A phenylalanine on a target loop, cradled between the binder's CDR2 and CDR3, is the landmark of this site. The target is the protease core of calpain-13 (UniProt Q6MZZ7), and the binder is a nanobody.

Target sequence: TFKDETFPAADSSIGQKLLQEKRLSNVIWKRPQDLPGGPPHFILDDISRFDIQQGGAADCWFLAALGSLTQNPQYRQKILMVQSFSHQYAGIFRFRFWQCGQWVEVVIDDRLPVQGDKCLFVRPRHQNQEFWPCLLEKAYAKLLGSYSDLHYGFLEDALVDLTGGVITNIHLHSSPVDLVKAVKTATKAGSLITCATPSGPTDTAQAMENGLVSLHAYTVTGAEQIQYRRGWEEIISLWNPWGWGEAEWRGRWSDGSQEWEETCDPRKSQLHKKREDGEFWMSCQDFQQKFIAMFICSEI

Starting binder: QVQLVESGGGLVQPGGSLRLSCAASGFTSHPFRSYSLGWFRQAPGQGLEAVAAITHLGGRNYYADSVKGRFTISRDNSKNTLYLQMNSLRAEDTAVYYCAAHPGWSTFYTDMYDYWGQGTLVTVSS

In silico complex, binder last:
């Protein structure tokens, strides 16, 4: 099977920043077929943001953009291509990224850094069967230099690197914006939409009492006007690339909140779906208060 | 309120070097190290242009294509100071240089930055 000598299964590919911060030495690298969980797949069913689960790198800026990208078939096909662990398998995978005005192919071997038979960075979903997100993260790490180079990047870079598109940026505290209209228009156009929380009391991302994560990037997945009591409220849906149910908003319109029980909107069951995957709703008013930035990346 | 004060500007010949500093103060709710920082410039008759940006942890740097390889952004969180080392200066680098701070996720777009200095003039001419 292929062994990539330019991004080897070695500490140099992880980089000193993460090795020191996570106190790692002599990290073990394994191919997906050598992990527990049965035969690996590149894509098991269909491509979904719920296939992504952030691991040890602070690369939510990339994973949030990727979460939005999964809803755009043309970019998904361009980035992921048709690949598998069975047909013509040689331990080699390839991906495309937009770099300096052109699409560039990045080739990797499928050796992933692990600790105790678990992927150290992006992890495959339940039962260790689907590996496209782990491999794509490795390819982006190779493009940037190391997994350490994924650690706290620029939101704009990920959006452009996945699309070659043009970014509209919105400072949520200084600009009036019709969020529902903006999100619906962008979604209809196939644009990628991400957003970010401000810094918290420390210089690292941390789960807050309200369930949001400080200094963290999220995917914007939808926005709606919803009937509530004697009026209408605007709500926005977000996806946390941590992929955990515990790291979700706990305020108004959160899962299990009284707002969902009280709404008479006929779309209630369509909009409020039970998930253990980091997706939640919140009011647009709370969103504008708790988040600082939203980015929309559109085709040229 | 956060205050930013630039220094180190001046007149320099083409090919020369300058080091800009930005002293930051007035942090009440969040320390300097939790801010993303950038350098921006404005030439006469032009709009603001991003020159360089640095993440709050210093792990990644952004540079405009026109300055890559010549300019280096850095920060000293113990001194609450942002720096821009400018080497191999060209006439087209003549501008007022501003430092800026953002209490959120790192960005290089000007309209995302909340706090701005007064600017320091850099003139590159023979």
């Amino acid at each position: 099977t292929f062994k990539d000598e330019t991004f080897p299964a070695a500490d140099s590919s992880i980089g000193q920043k993460l090795l020191q911060e996570k106190r790692l030495s002599n990290v073990i690298w394994k191919r997906p077929q050598d992990l527990p969980g049965g035969p690996p797949h590149f894509i098991l069913d269909d491509i979904s943001r719920f296939d992504i689960q952030q691991g040890g790198a602070a690369d939510c800026w990339f994973l949030a953009a990727l979460g939005s990208l999964t809803q755009n078939p043309q970019y998904r096909q361009k980035i992921l291509m048709v690949q598998s662990f069975s047909h013509q398998y040689a331990g080699i995978f390839r991906f495309r990224f937009w770099q300096c005005g052109q699409w560039v192919e990045v080739v990797i071997d499928d050796r992933l850094p692990v600790q105790g038979d678990k992927c150290l960075f992006v992890r495959p979903r339940h039962q260790n069967q689907e590996f496209w997100p782990c491999l794509l993260e490795k390819a982006y790490a190779k493009l940037l230099g190391s997994y350490s180079d994924l650690h706290y990047g620029f939101l704009e870079d990920a959006l452009v690197d996945l699309t070659g598109g043009v970014i509209t940026n919105i400072h949520l505290h200084s600009s009036p914006v019709d969020l529902v209209k903006a999100v619906k228009t962008a979604t209809k156009a196939g644009s990628l939409i991400t957003c970010a929380t401000p810094s918290g009391p420390t210089d690292t991302a941390q789960a807050m009492e309200n369930g949001l994560v400080s200094l963290h990037a999220y995917t914007v997945t939808g926005a709606e006007q919803i009937q509530y009591r004697r009026g209408w409220e605007e709500i926005i849906s977000l996806w946390n690339p941590w992929g955990w149910g515990e790291a979700e908003w706990r305020g108004r319109w959160s899962d299990g909140s009284q707002e969902w029980e009280e709404t008479c909107d006929p779309r209630k069951s369509q909009l409020h779906k039970k998930r253990e995957d980091g997706e939640f709703w919140m009011s647009c008013q709370d969103f504008q208060q708790k988040f600082i930035a939203m980015f929309i990346c559109s085709e040229i | 309120q956060v205050q930013l004060v630039e220094s180190g500007g001046g007149l320099v010949q083409p090919g020369g070097s300058l080091r800009l500093s930005c002293a930051a103060s007035g942090f009440t709710s969040h320390p300097f190290r939790s801010y993303s920082l950038g350098w921006f410039r404005q030439a006469p008759g032009q709009g603001l242009e991003a020159v360089a940006a640095i993440t709050h942890l210093g792990g990644r740097n952004y540079y405009a294509d026109s300055v890559k390889g010549r300019f280096t952004i850095s920060r000293d969180n113990s001194k609450n100071t942002l720096y821009l080392q400018m080497n191999s200066l060209r006439a087209e680098d003549t501008a007022v240089y501003y430092c800026a701070a953002h209490p959120g996720w790192s960005t290089f777009y000007t309209d995302m930055y909340d706090y701005w200095g007064q600017g320091t003039l850099v003139t590159v001419s023979s």

That phenylalanine is F154. Beside it, binder W105 occupies a pocket lined by target C60, W61, Y152, L155, L215 and H216, while CDR1 follows the target loop from S199 to D203. All structures and outcomes here are computed, and none has been checked by experiment. Each candidate is compared with the parent sequence, the best design so far.

## Candidate 1

The binder is changed by H30Q+H56W+W105Y, and the predicted result is impaired binding. In the parent sequence, H30 and H56 hydrogen-bond to the target backbone at G200 and D203, respectively, and W105 fills the pocket. The mutant has no reliable modelled position, so no single mutation can be blamed. All three are discarded.

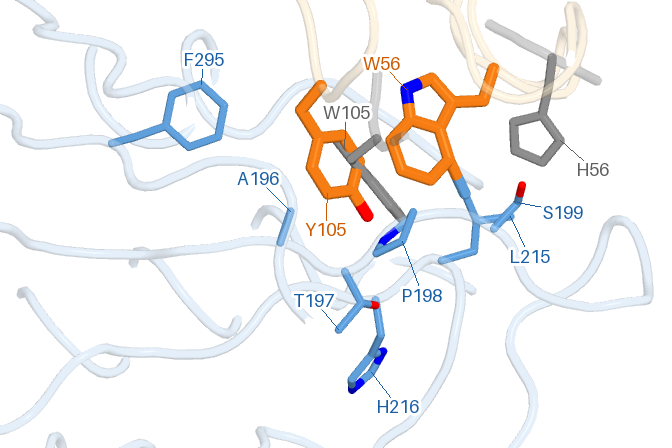
W105Y and H56W near target A196, S199, L215 and H216, with old side chains gray, new ones orange and target residues blue. Only one of the repeated predictions is pictured each time, with dashes for its possible hydrogen bonds; the description keeps to bonds found in a majority of the models.

## Candidate 2

The binder bearing H30Y+S34T+W105Y is predicted to outperform the parent sequence by far. Y30 gives up a hydrogen bond but lies against target S199 and G200. T34 keeps its backbone bond to target S199, adds another hydrogen bond there and packs against T202 and D203, plausibly helped by its extra methyl group. Y105 retains the pocket contacts, reaches target A196 and pairs backbone to backbone with T197. The mutations share the credit and are carried forward together.

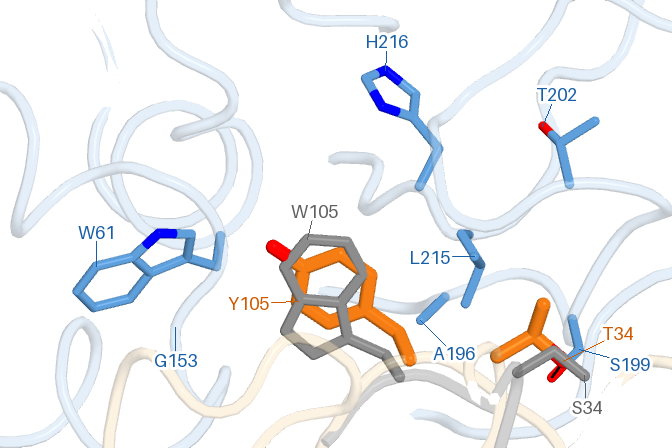
W105Y and S34T with target W61, A196, S199, T202 and H216.

## Candidate 3

In the computation, Y30H+T34S+D114N is predicted to weaken binding greatly. Two reversions remove the tyrosine and threonine lying along the target's S199 loop, and D114N takes the charge from a hydrogen-bond partner of target H171. No dependable complex emerges to separate these effects, and the parent sequence stays.

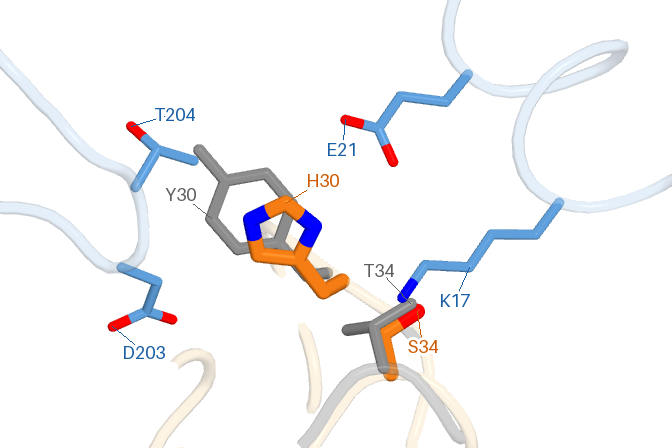
Y30H and T34S near target K17, E21, D203 and T204, with the parent overlaid on the new pose.

## Candidate 4

Once G59V+S106N is in the sequence, affinity is expected to be much lower. Binder G59 only grazes target K17, and S106 rests on target F154. Valine may restrict a turn that suits glycine, or asparagine may crowd F154, but the mutant's placement is too uncertain to tell. Neither is kept.

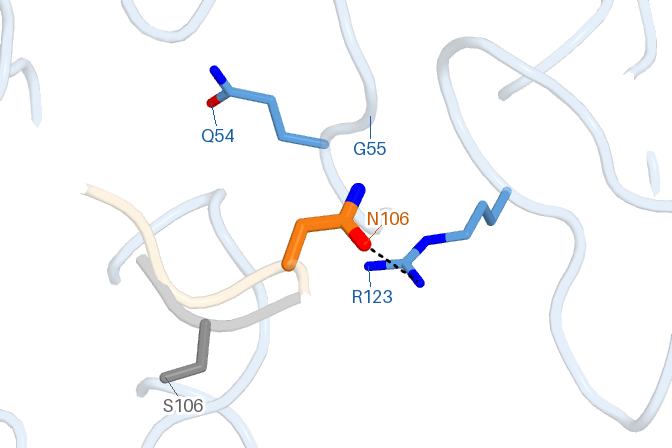
S106N near target Q54, G55 and R123, with the parent overlaid on the new pose.

## Candidate 5

Carrying Y30H+T34S+D114H, the nanobody is probably a far weaker binder, by prediction, and it is set aside. Histidine now replaces the aspartate facing target H171, and again no trustworthy complex forms. The resemblance to candidate 3 casts suspicion on the shared CDR1 reversions, although both candidates also lose D114.

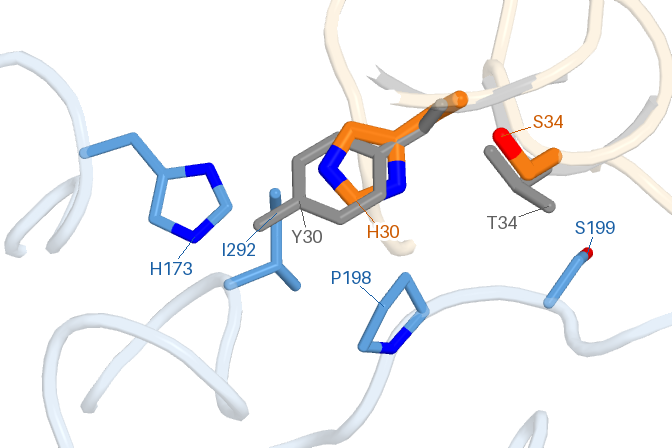
T34S and Y30H near target H173, P198, S199 and I292, with the parent overlaid on the new pose.

## Candidate 6

With Y30H+T34S+Y109G, the model suggests that the binder may well hold the target much less avidly. Glycine removes the ring that covers target E156, I167, N169 and F295, and the binder finds no convincing position. D114 is intact this time, which fits a cost from the CDR1 reversions, but losing Y109 could be enough by itself. The parent sequence stands.

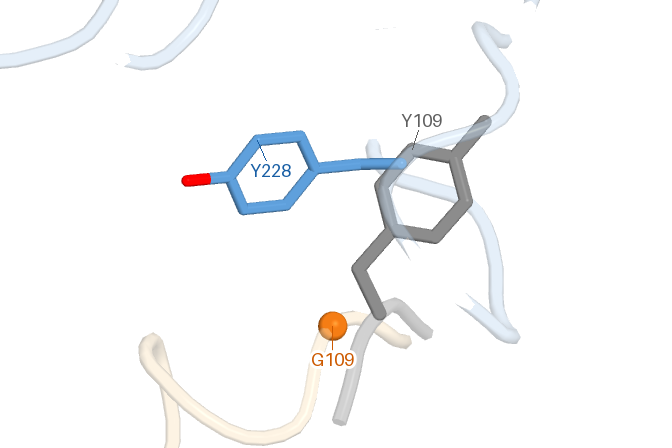
Y109G near target Y228, with the parent overlaid on the new pose.

## Candidate 7

The binder is changed by N61T+S106G, and enhanced binding is predicted to follow. Position 61 only brushes target F154, before and after. G106 trades serine's packing on F154 for light contact along target G153 to E156. Elsewhere, binder R60 gains packing on F154 and Y105 loses target A196. The contacts do not clearly explain the gain, though glycine may let CDR3 settle closer to the target backbone. Both mutations are carried forward.

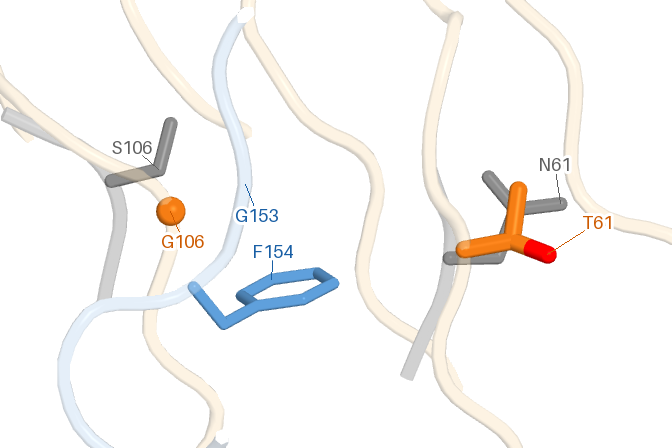
S106G and N61T with target G153 and F154.

## Candidate 8

The binder bearing Y30R+G106S falls far short of the parent sequence in predicted binding. A flexible, charged side chain replaces the ring lying on target P198, S199 and G200, and serine returns beside F154. The new arrangement is unresolved. Since earlier parents dock with S106, arginine is a reasonable suspect, but it is not tested alone. Both mutations are dropped.

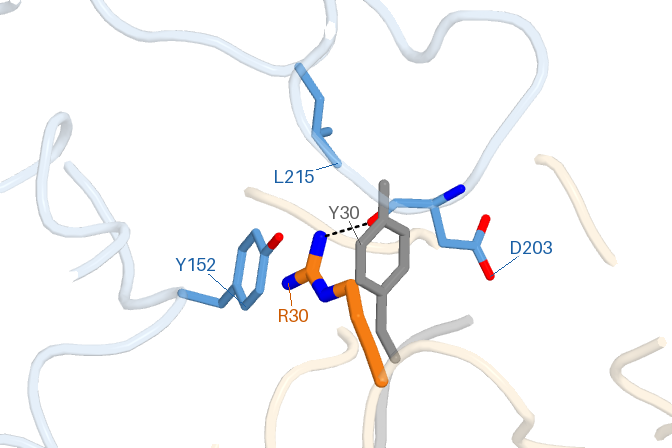
Y30R near target Y152, D203 and L215, with the parent overlaid on the new pose.

## Candidate 9

The computation predicts that G104L+M112N weakens binding sharply. In the parent sequence, the G104 backbone hydrogen-bonds to target S199, and M112 spreads over target N169, I170, H171 and A293. Leucine adds bulk beside the pocket, while asparagine is shorter and more polar than methionine. Either could disturb CDR3, but no credible complex shows how, and neither is retained.

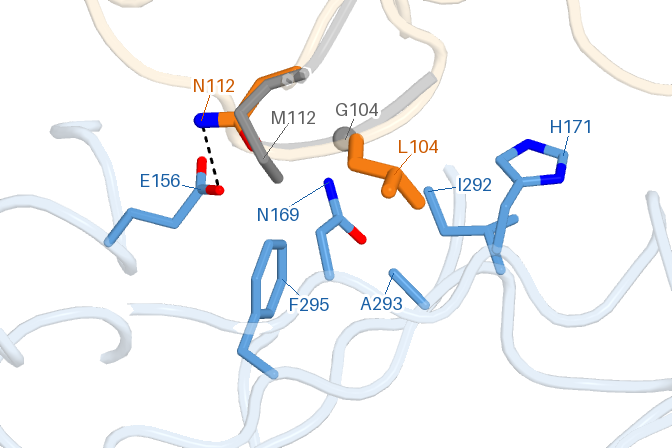
M112N and G104L near target N169, H171, I292 and F295, with the parent overlaid on the new pose.

## Candidate 10

Once H56N is in the sequence, computed affinity is much lower. H56 packs against target Y152, D203 and L215 and hydrogen-bonds to the D203 backbone. This mutation alone leaves the binder without a well-defined position. Asparagine can mimic some of histidine's hydrogen bonding, so the ring's shape and reach probably matter. H56 stays.

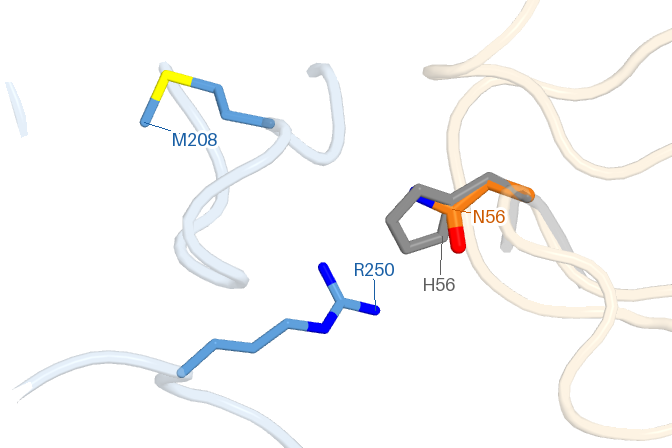
H56N near target M208 and R250, with the parent overlaid on the new pose.

## Candidate 11

Carrying G106S+Y109N, the nanobody is modelled as a much weaker binder than the parent sequence, which is retained. Asparagine lacks the broad face that Y109 presents to target E156, I167 and N169, and the mutant cannot be placed reliably. Both replacements of Y109 accompany large losses, but so do both reversions of G106, so the cause remains ambiguous.

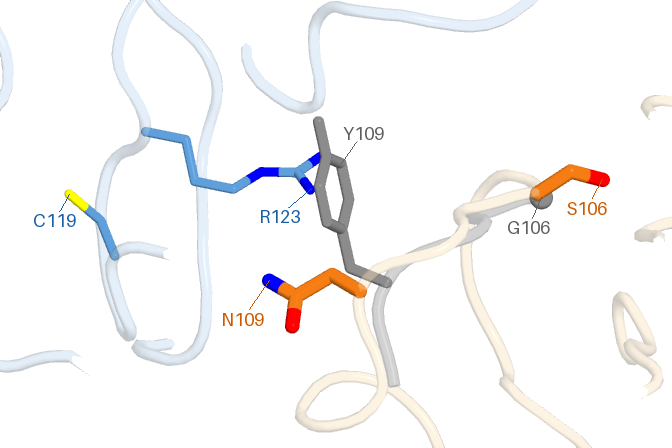
Y109N and G106S near target C119 and R123, with the parent overlaid on the new pose.

## Candidate 12

With S36T+F108Y, the binder is predicted to bind the target more avidly. Y108 preserves the ring's packing on target F154 and E156, adds packing and a hydrogen bond to D157, and bonds to E156 through its backbone. A hydroxyl suits this acidic edge. Position 36, formerly without steady contact, now just reaches F154. Binder Y105 and Y109 also gain hydrogen bonds to target A58 and E156, respectively. F108Y seems the likelier contributor, though it is not isolated, and both mutations are carried forward.

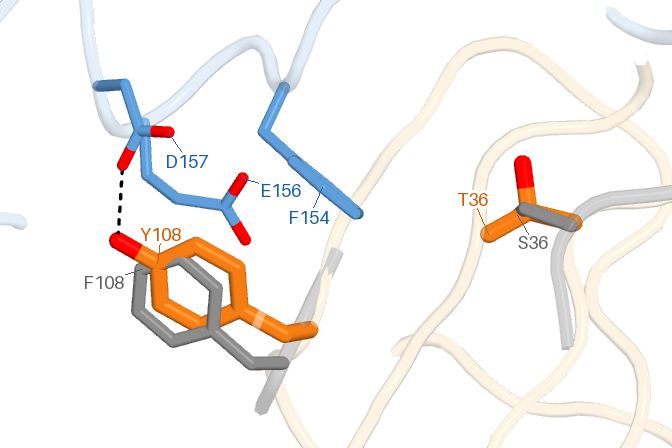
F108Y and S36T with target F154, E156 and D157.

## Candidate 13

The binder is changed by Y30S+Y105F, with essentially no net effect on predicted binding. F105 keeps the pocket packing but loses the hydrogen bond to target A58. S30 replaces ring packing with hydrogen bonds to the backbone of target S199 and G200, while binder H56, P103 and Y108 each lose some packing. The hydroxyl at 105 appears dispensable, unless S30 compensates for it. The parent sequence stays.

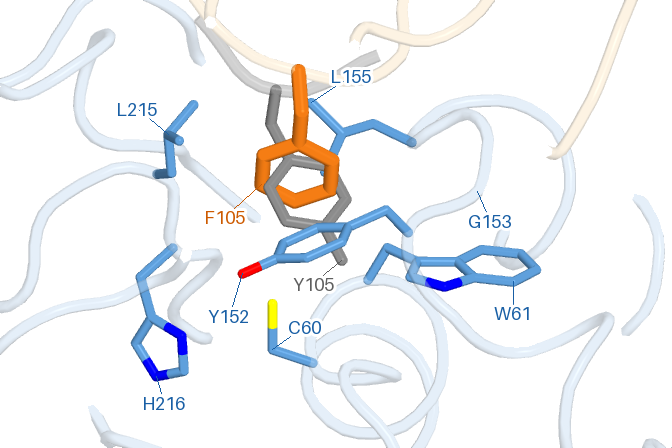
Y105F with target C60, W61, Y152, L155, L215 and H216.

## Candidate 14

The binder bearing T34N+G104L is predicted to underperform the parent sequence. N34 gains hydrogen bonds to the backbone of target G200 and T202, and L104 exchanges glycine's bond to target S199 for packing on L155 and I292. Despite further new contacts, binder R33 loses its salt bridge to target D203, P31 leaves target P201, and H56 leaves target L215. The larger side chains seem to displace useful neighbors, and neither is kept.

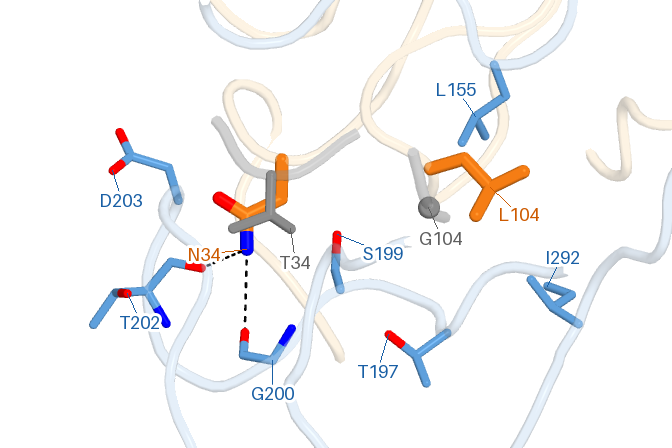
T34N and G104L with target L155, S199, G200, T202 and I292.

## What the target favors

Candidate 12 is the best design overall. It carries H30Y+S34T+S36T+N61T+W105Y+S106G+F108Y, has a confidently modelled interface and is predicted to bind far better than the start.

Final binder: QVQLVESGGGLVQPGGSLRLSCAASGFTSYPFRTYTLGWFRQAPGQGLEAVAAITHLGGRTYYADSVKGRFTISRDNSKNTLYLQMNSLRAEDTAVYYCAAHPGYGTYYTDMYDYWGQGTLVTVSS

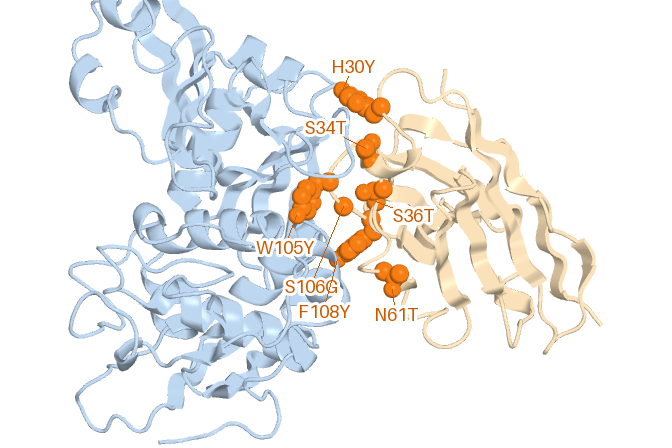
The final complex, with the target pale blue, the binder pale orange and side chains that differ from the start as orange spheres.

The predictions favor an aromatic CDR3: tyrosine or phenylalanine at 105 in the pocket by target W61, tyrosine at 108 spanning target F154 and D157, and tyrosine at 109 across target E156, I167 and N169. Glycines flank 105, while M112 and D114 supply nonpolar packing and a hydrogen bond around target H171. Along the target's S199 to D203 loop, the favored binder has threonine at 34, a salt-bridging arginine at 33, histidine at 56, and tyrosine or possibly serine at 30.

The clearest change to avoid is H56N, the only mutation tested alone. Less directly, the predictions disfavor bulk at binder positions 59, 104 and 106, smaller side chains at 109 and 112, and a joint return to H30 and S34. Added contacts offer little if they displace those already holding the loops to the target.